# Changing side chains on a minibinder for HlyU

The starting design was a helical minibinder of 71 residues, modelled against the transcriptional activator HlyU from the PVC group.

Target sequence: MKPCNFEIFELQADLYQTMASPKRLAIVELLSHGEQCVGAIAETLDSSVSAISQHLRNMKDKNVVVTRKDAQTVYYRLKNPKIIEGCHLVREILLEEMEAQGRKARDYDEETVLTN

Starting binder sequence: SLLDRLEEIAKNPNREEALRRADELIDRFAERTLENTGNPRIKKFLSEPSGRFFFHTLMMGYAKWAWGELN

Predicted structure:
């Protein structure tokens, strides 16, 4: 079961690791619904334009997103929108575990995430 | 939960050791989930090498992100 060409797995790993932060996953989720300019993304995610721009630049450098220019505005979109399907399955796995732990589910909520 | 345990591992200032422990934890978690899940979509996903790799790599990315936040 050993892969003959490990290079593709290295490319996949780099792509997934680029998405692996809460802010970048939120950007991926937003862009799964269509292209957006940086201002719209920043507004939706209640973040500064400069912070979102930096995330998008990193994601573009790693081929997670691509751009289209229309007049003075740059729009970002996911290079491969099907990546969101994998992200949702990972989310389901994590939620299944939390549900199975029922007795501890109450300690994992939005406030815990925001205060940590 | 897996996320809580990964965050606890991330408190270790030795990055290499923290990530090694995260790697082992994620592997064991994925194996236990595959063995115990009643959800056919999850079972199919984790039984396939591509799905297993996706899960593992994304969770390792989370571990790396968490380590950077705490250290």
């Amino acid at each position: 079961m050993k892969p003959c060409n490990f290079e593709i797995f290295e490319l996949q790993a780099d792509l997934y690791q680029t998405m692996a932060s809460p802010k970048r996953l939120a950007i991926v989720e937003l862009l799964s619904h269509g292209e957006q300019c940086v201002g719209a993304i920043a507004e939706t995610l209640d973040s500064s334009v400069s912070a979102i721009s930096q995330h998008l630049r990193n994601m573009k450098d790693k081929n997670v997103v691509v751009t289209r220019k229309d007049a003075q505005t740059v729009y970002y979109r996911l290079k491969n929108p099907k990546i969101i399907e994998g992200c949702h399955l990972v989310r389901e796995i994590l939620l299944e575990e939390m549900e199975a732990q029922g007795r501890k589910a109450r300690d994992y909520d939005e406030e815990t995430v925001l205060t940590n | 939960s897996l996320l809580d345990r990964l965050e606890e591992i991330a408190k270790n200032p030795n990055r290499e050791e923290a990530l090694r422990r995260a790697d082992e934890l994620i592997d064991r978690f994925a194996e236990r989930t595959l063995e115990n899940t009643g959800n056919p979509r999850i079972k199919k996903f984790l039984s396939e090498p591509s799905g297993r790799f996706f899960f593992h790599t994304l969770m390792m990315g989370y571990a790396k992100w968490a380590w950077g936040e705490l250290n």

The binder lay across a largely helical face of the target. Its fourth helix, carrying Phe53, Phe54, Thr57 and Leu58, met the target around Ala13, Tyr16, Ala20 and Val90. Its third helix ran along target Leu89, Glu92 and Ile93, and its N-terminus reached target Leu94 and Glu97.

All structures and effects described here are a model's predictions, plausible but untested by experiment. Each step made one change to the parent, the best design up to that point.

## Step 1: p.Leu3Phe

Given p.Leu3Phe, the model expected greatly diminished binding. Leu3, in the binder's first helix, had rested against target Leu94, and the variant could not be placed reliably on the target. Both side chains are hydrophobic, so the difficulty may have been fitting a broad, rigid ring into a space suited to leucine.

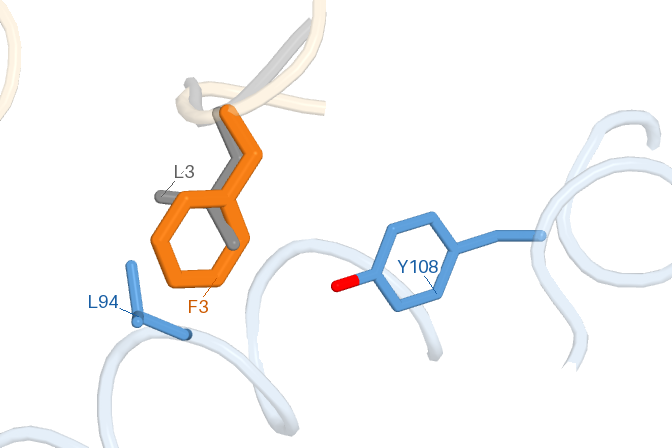
The p.Leu3Phe variant laid onto the parent's pose, with the old side chain gray, the new one orange, and target Leu94 and Tyr108 blue. In every panel, a dashed line is a polar contact in that particular model; the text goes by what most predictions agree on, which may be fewer bonds.

## Step 2: p.Asp4Ile

For p.Asp4Ile, the prediction was essentially flat. Neither aspartate nor isoleucine at this first-helix position kept a steady contact with the target, which probably explains why trading a charge for a hydrocarbon mattered so little. The parent stayed.

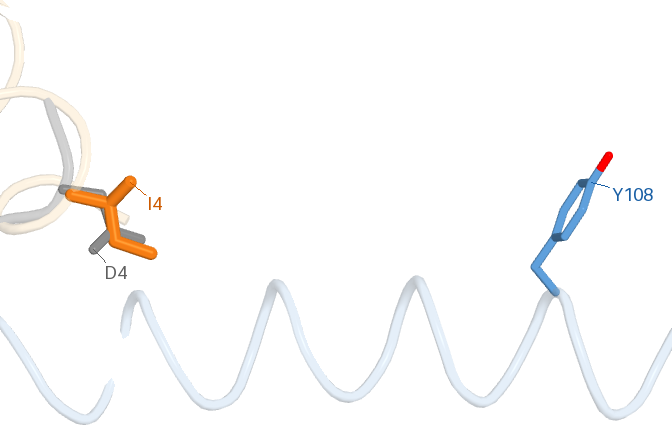
The p.Asp4Ile change, shown with target Tyr108.

## Step 3: p.Phe54His

Introduced into the parent, p.Phe54His produced a large loss in predicted binding. Phe54, on the fourth helix, had nestled among target Tyr16, Ile83, Gly86, Cys87 and Val90. With histidine, the model found no dependable arrangement of the complex. A smaller, polar ring is presumably a poor match for this mostly nonpolar pocket.

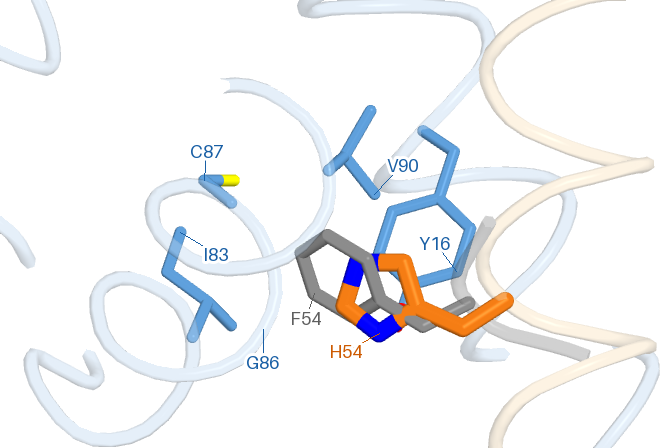
The p.Phe54His change among target Tyr16, Ile83, Gly86, Cys87 and Val90.

## Step 4: p.Leu58Phe

Predicted affinity following p.Leu58Phe turned out higher. Leucine, a helical turn beyond Phe54, had touched target Ala20 and Val90. Phenylalanine kept both and reached Met19 and Leu25, suggesting spare hydrophobic room here. Although binder Phe45 lost its contact with target Val90, the variant became the parent.

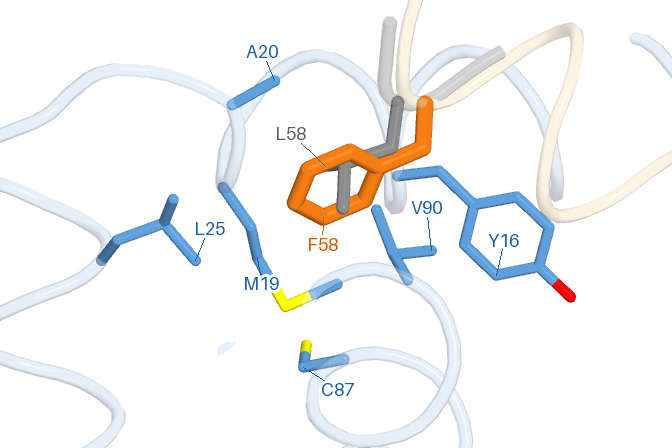
The p.Leu58Phe change with target Tyr16, Met19, Ala20, Leu25, Cys87 and Val90.

## Step 5: p.Leu2Phe

The p.Leu2Phe variant was modelled as a stronger binder than its parent. Leu2 had touched target Leu94 and made a backbone hydrogen bond to Glu97. Phenylalanine preserved both and also lay against Glu97, and that extra covered surface may account for the gain. Binder Ser1 lost its backbone hydrogen bond to target Gln101. The change was carried forward alongside Phe58.

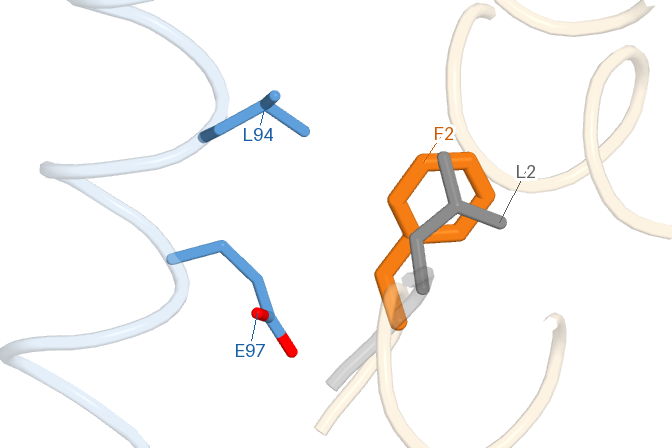
The p.Leu2Phe change beside target Leu94 and Glu97.

## Step 6: p.Thr57Glu

With p.Thr57Glu, predicted affinity improved greatly. In the parent, this fourth-helix threonine had leaned against target Ala13, Tyr16 and Gln17. Glutamate still touched Ala13 and Tyr16 but formed a hydrogen bond to Gln17. It seemed to suit the site by offering both methylene groups for packing and a carboxylate to accept a bond from the glutamine amide. Glu57 joined Phe2 and Phe58 in the new parent.

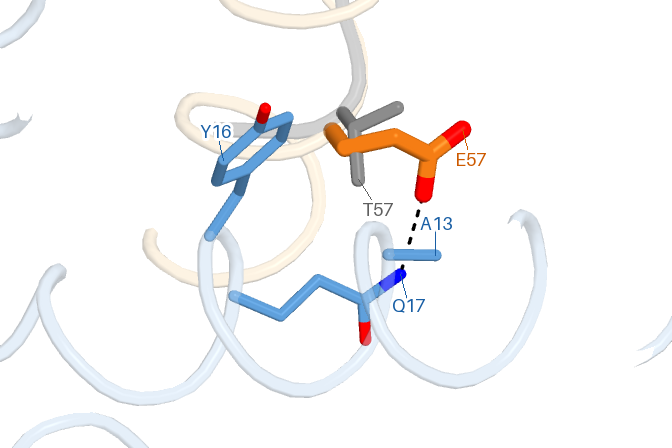
The p.Thr57Glu change beside target Ala13, Tyr16 and Gln17.

## Step 7: p.Glu57Ile

Given p.Glu57Ile, the model expected much poorer binding. Isoleucine touched target Ala13, Tyr16 and Gln17, as threonine had, but could not make the hydrogen bond. Binder Phe53 also lost contact with target Ala13. Simply touching the same residues was apparently no substitute for the polar interaction, and Glu57 stayed.

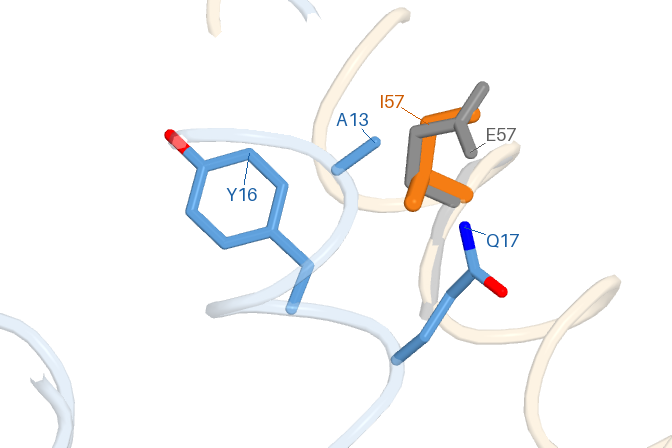
The p.Glu57Ile change with target Ala13, Tyr16 and Gln17.

## Step 8: p.Phe54Ile

For p.Phe54Ile, predicted binding was sharply down. The Phe54 ring, whose pocket by now included target Met19, gave way to a shorter, branched side chain, and no convincing complex emerged. Isoleucine is thoroughly nonpolar, so the pocket seemed to demand size and shape as well.

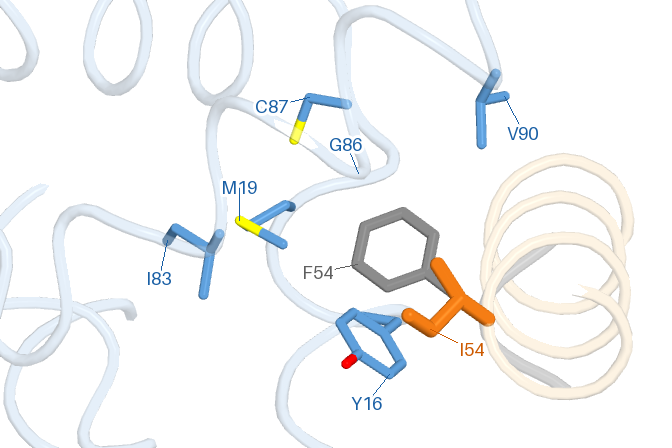
The p.Phe54Ile change among target Tyr16, Met19, Ile83, Gly86, Cys87 and Val90.

## Step 9: p.Phe45Val

Placed in the parent, p.Phe45Val caused a large loss of computed affinity. Phe45 had extended from the third helix over target Gly86, Leu89 and Ile93, and with valine the binder's placement became uncertain. Glycine leaves a hollow on a helix surface, which a ring can cover but valine probably could not reach.

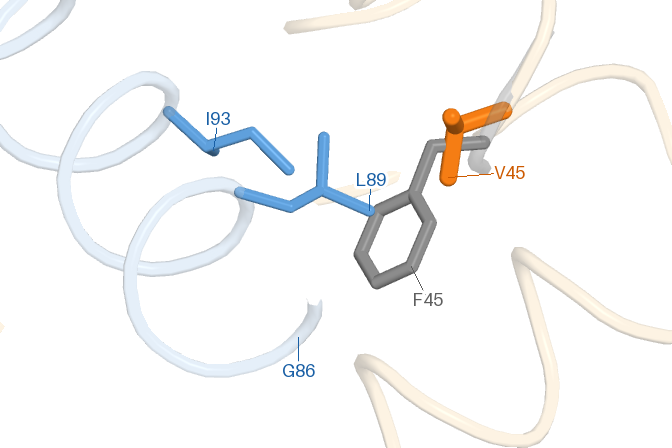
The p.Phe45Val change facing target Gly86, Leu89 and Ile93.

## Step 10: p.Phe53Glu

Modelled affinity after p.Phe53Glu came out far lower. The fourth-helix phenylalanine had lain against target Ala13 and Tyr16, whereas glutamate only grazed Phe9 and Tyr16. Farther away, binder Phe2 lost its backbone hydrogen bond to target Glu97. Unlike Glu57, this carboxylate found no polar partner, so hydrophobic contact was apparently given up for nothing.

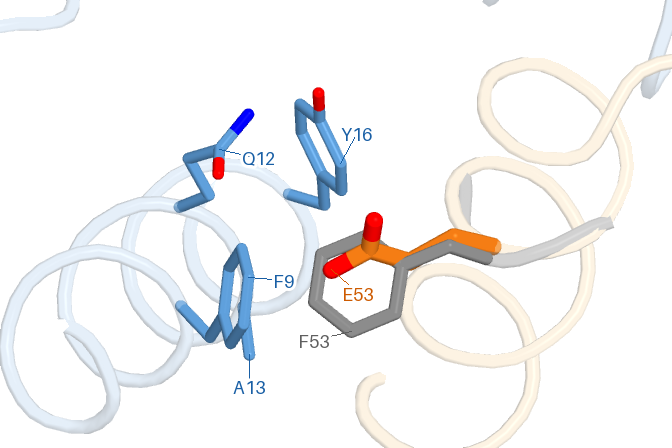
The p.Phe53Glu change with target Phe9, Gln12, Ala13 and Tyr16.

## Step 11: p.Glu57Phe

The p.Glu57Phe variant was predicted to be much the weaker binder. Its ring touched target Ala13 and Gln17, but both the Tyr16 contact and the hydrogen bond to Gln17 were gone. Added bulk did not appear to compensate for the missing carboxylate.

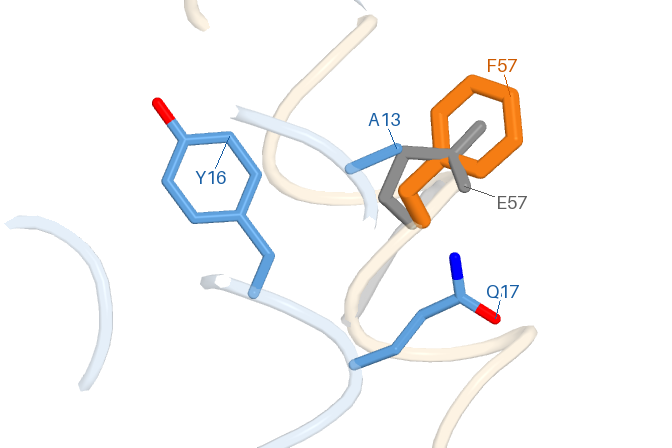
The p.Glu57Phe change beside target Ala13, Tyr16 and Gln17.

## Step 12: p.Phe54Tyr

With p.Phe54Tyr, predicted affinity worsened, though less severely than with histidine or isoleucine. Tyrosine stayed against target Tyr16, Met19, Gly86 and Val90, while packing with Ile83 and Cys87 gave way to hydrogen bonds with their backbone. The shared ring probably preserved the fit, but those bonds may not have repaid the cost of burying a hydroxyl. Phe54 was retained.

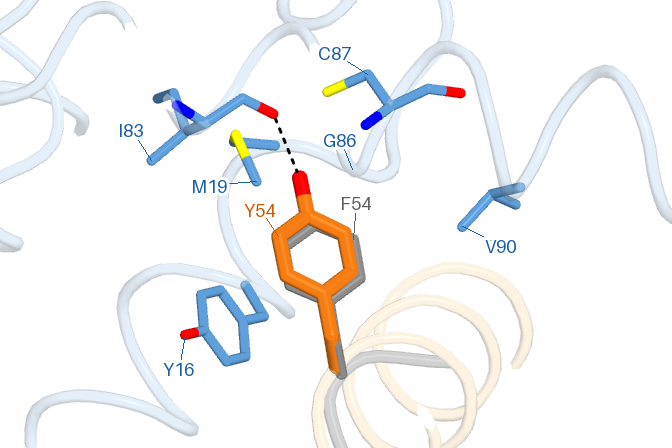
The p.Phe54Tyr change among target Tyr16, Met19, Ile83, Gly86, Cys87 and Val90.

## Step 13: p.Phe58Leu

Given the reversion p.Phe58Leu, the model expected roughly unaltered binding. Leucine lost target Leu25 but held Met19, Ala20 and Val90, and binder Phe45 regained Val90. The contacts did not fully explain why phenylalanine had helped in step 4 yet seemed dispensable here; its advantage may depend on the rest of the binder. The parent kept Phe58.

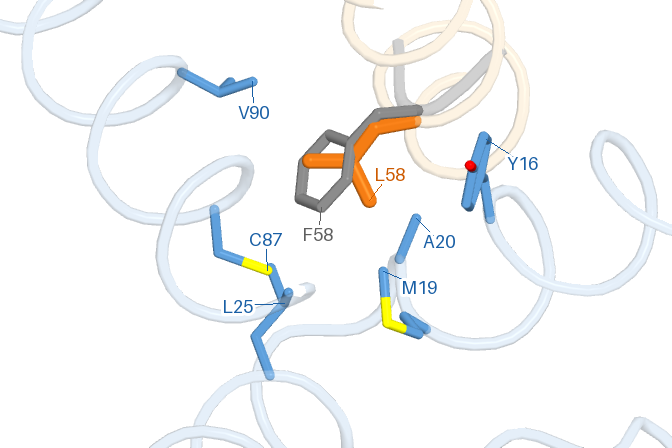
The p.Phe58Leu change with target Tyr16, Met19, Ala20, Leu25, Cys87 and Val90.

## Step 14: p.Asn39Lys

For p.Asn39Lys, predicted binding was about level. Asn39, in the loop before the third helix, had brushed target Glu92 and Glu96, and lysine likewise only skimmed Glu96 and Glu99. A positive charge might seem suited to these acids, but no salt bridge formed, and the change was not adopted.

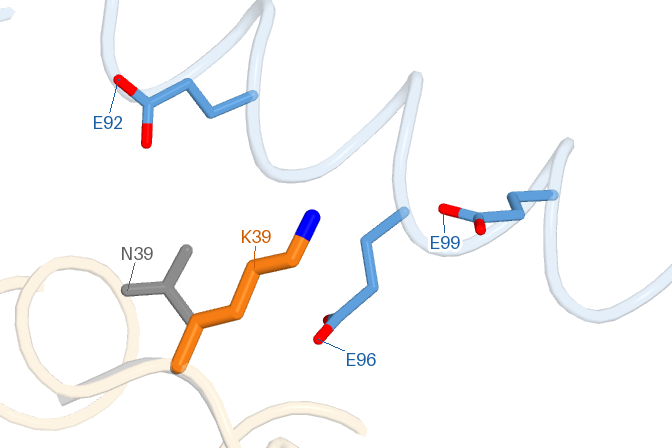
The p.Asn39Lys change near target Glu92, Glu96 and Glu99.

## Step 15: p.Glu57Gly

Introduced into the parent, p.Glu57Gly brought a steep fall in predicted binding. The hydrogen bond to target Gln17 vanished, leaving only a faint contact with Tyr16. Binder Phe53 also lost target Ala13 and Tyr16, and binder Trp65 lost target Ser21. Removing the side chain, and putting flexible glycine within a helix, may have loosened this whole stretch.

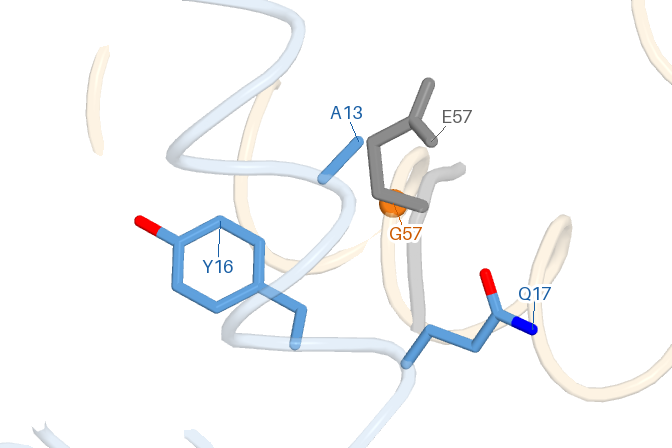
The p.Glu57Gly change with target Ala13, Tyr16 and Gln17.

## Step 16: p.Phe54Val

Computed affinity following p.Phe54Val turned out much lower, and the model could not settle on a binding mode. Valine is smaller still than isoleucine, and would presumably leave much of the pocket between target Tyr16 and Val90 empty.

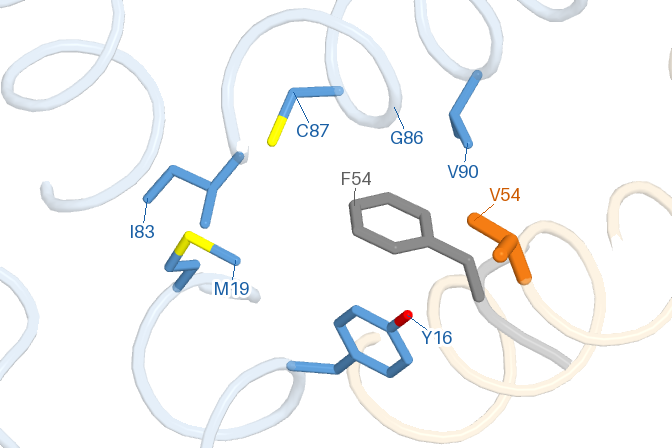
The p.Phe54Val change among target Tyr16, Met19, Ile83, Gly86, Cys87 and Val90.

## Step 17: p.Arg41Lys

The p.Arg41Lys variant was modelled as neither appreciably stronger nor weaker. On the third helix, arginine had lain against target Leu89 and formed a salt bridge with Glu92. Lysine lost the bridge and scarcely reached Leu89. The pair may have contributed little because water competes well for exposed charges. Arg41 remained.

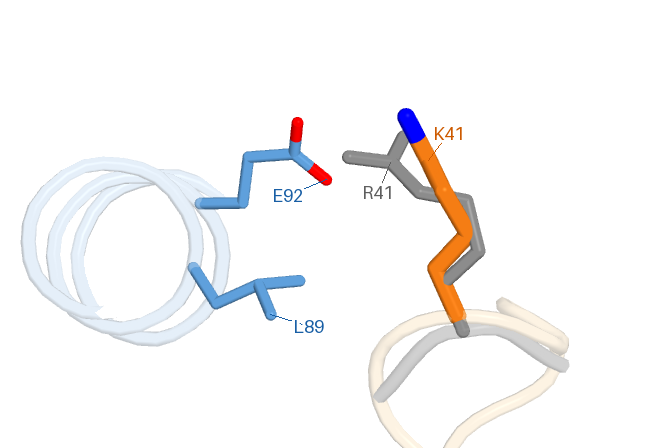
The p.Arg41Lys change beside target Leu89 and Glu92.

## Step 18: p.Phe45Ile

With p.Phe45Ile, predicted affinity worsened greatly. As with valine, no trustworthy complex replaced the one in which the ring covered target Gly86, Leu89 and Ile93. Both substitutes branch close to the backbone, and probably lacked phenylalanine's reach and flat face.

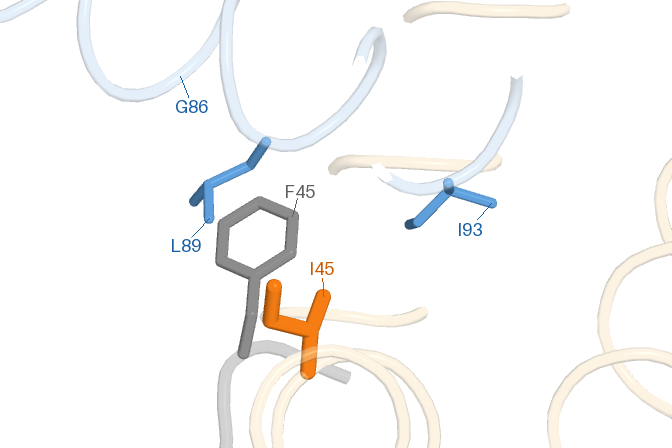
The p.Phe45Ile change facing target Gly86, Leu89 and Ile93.

## The final design

The best design was the one made in step 6, carrying p.Leu2Phe, p.Thr57Glu and p.Leu58Phe. It was predicted to bind far better than the starting design, with a confidently modelled interface. Target Gln17 was hydrogen-bonded to binder Lys64 as well as Glu57.

Final binder sequence: SFLDRLEEIAKNPNREEALRRADELIDRFAERTLENTGNPRIKKFLSEPSGRFFFHEFMMGYAKWAWGELN

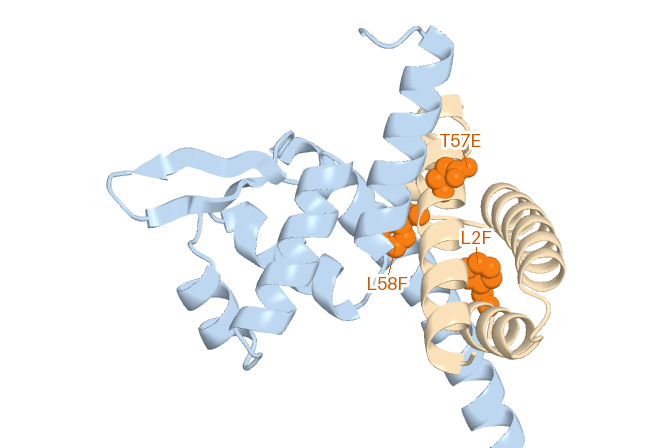
The whole final complex, with the target pale blue, the binder pale orange, and side chains that differ from the start as orange spheres.

## What HlyU wants from a binder

The predictions favor an aromatic core with one well-placed polar side chain beside it. Binder Phe54 should fill the pocket around target Tyr16, Met19, Ile83, Cys87 and Val90, with Phe45 covering target Gly86, Leu89 and Ile93, and Phe53 against target Ala13 and Tyr16. At binder position 57 they favor glutamate, the only residue tried there that hydrogen-bonded to target Gln17.

Near target Leu94, the model preferred phenylalanine at binder position 2 but leucine at position 3. Position 58 accepted either, with phenylalanine ahead in only one of the two comparisons. The changes tried at binder positions 4, 39 and 41 made little predicted difference, even when a salt bridge was lost.

The predictions argue against valine or isoleucine at binder positions 45 and 54, polar rings at 54, glutamate at 53, and trading Glu57 for a hydrophobic residue or glycine.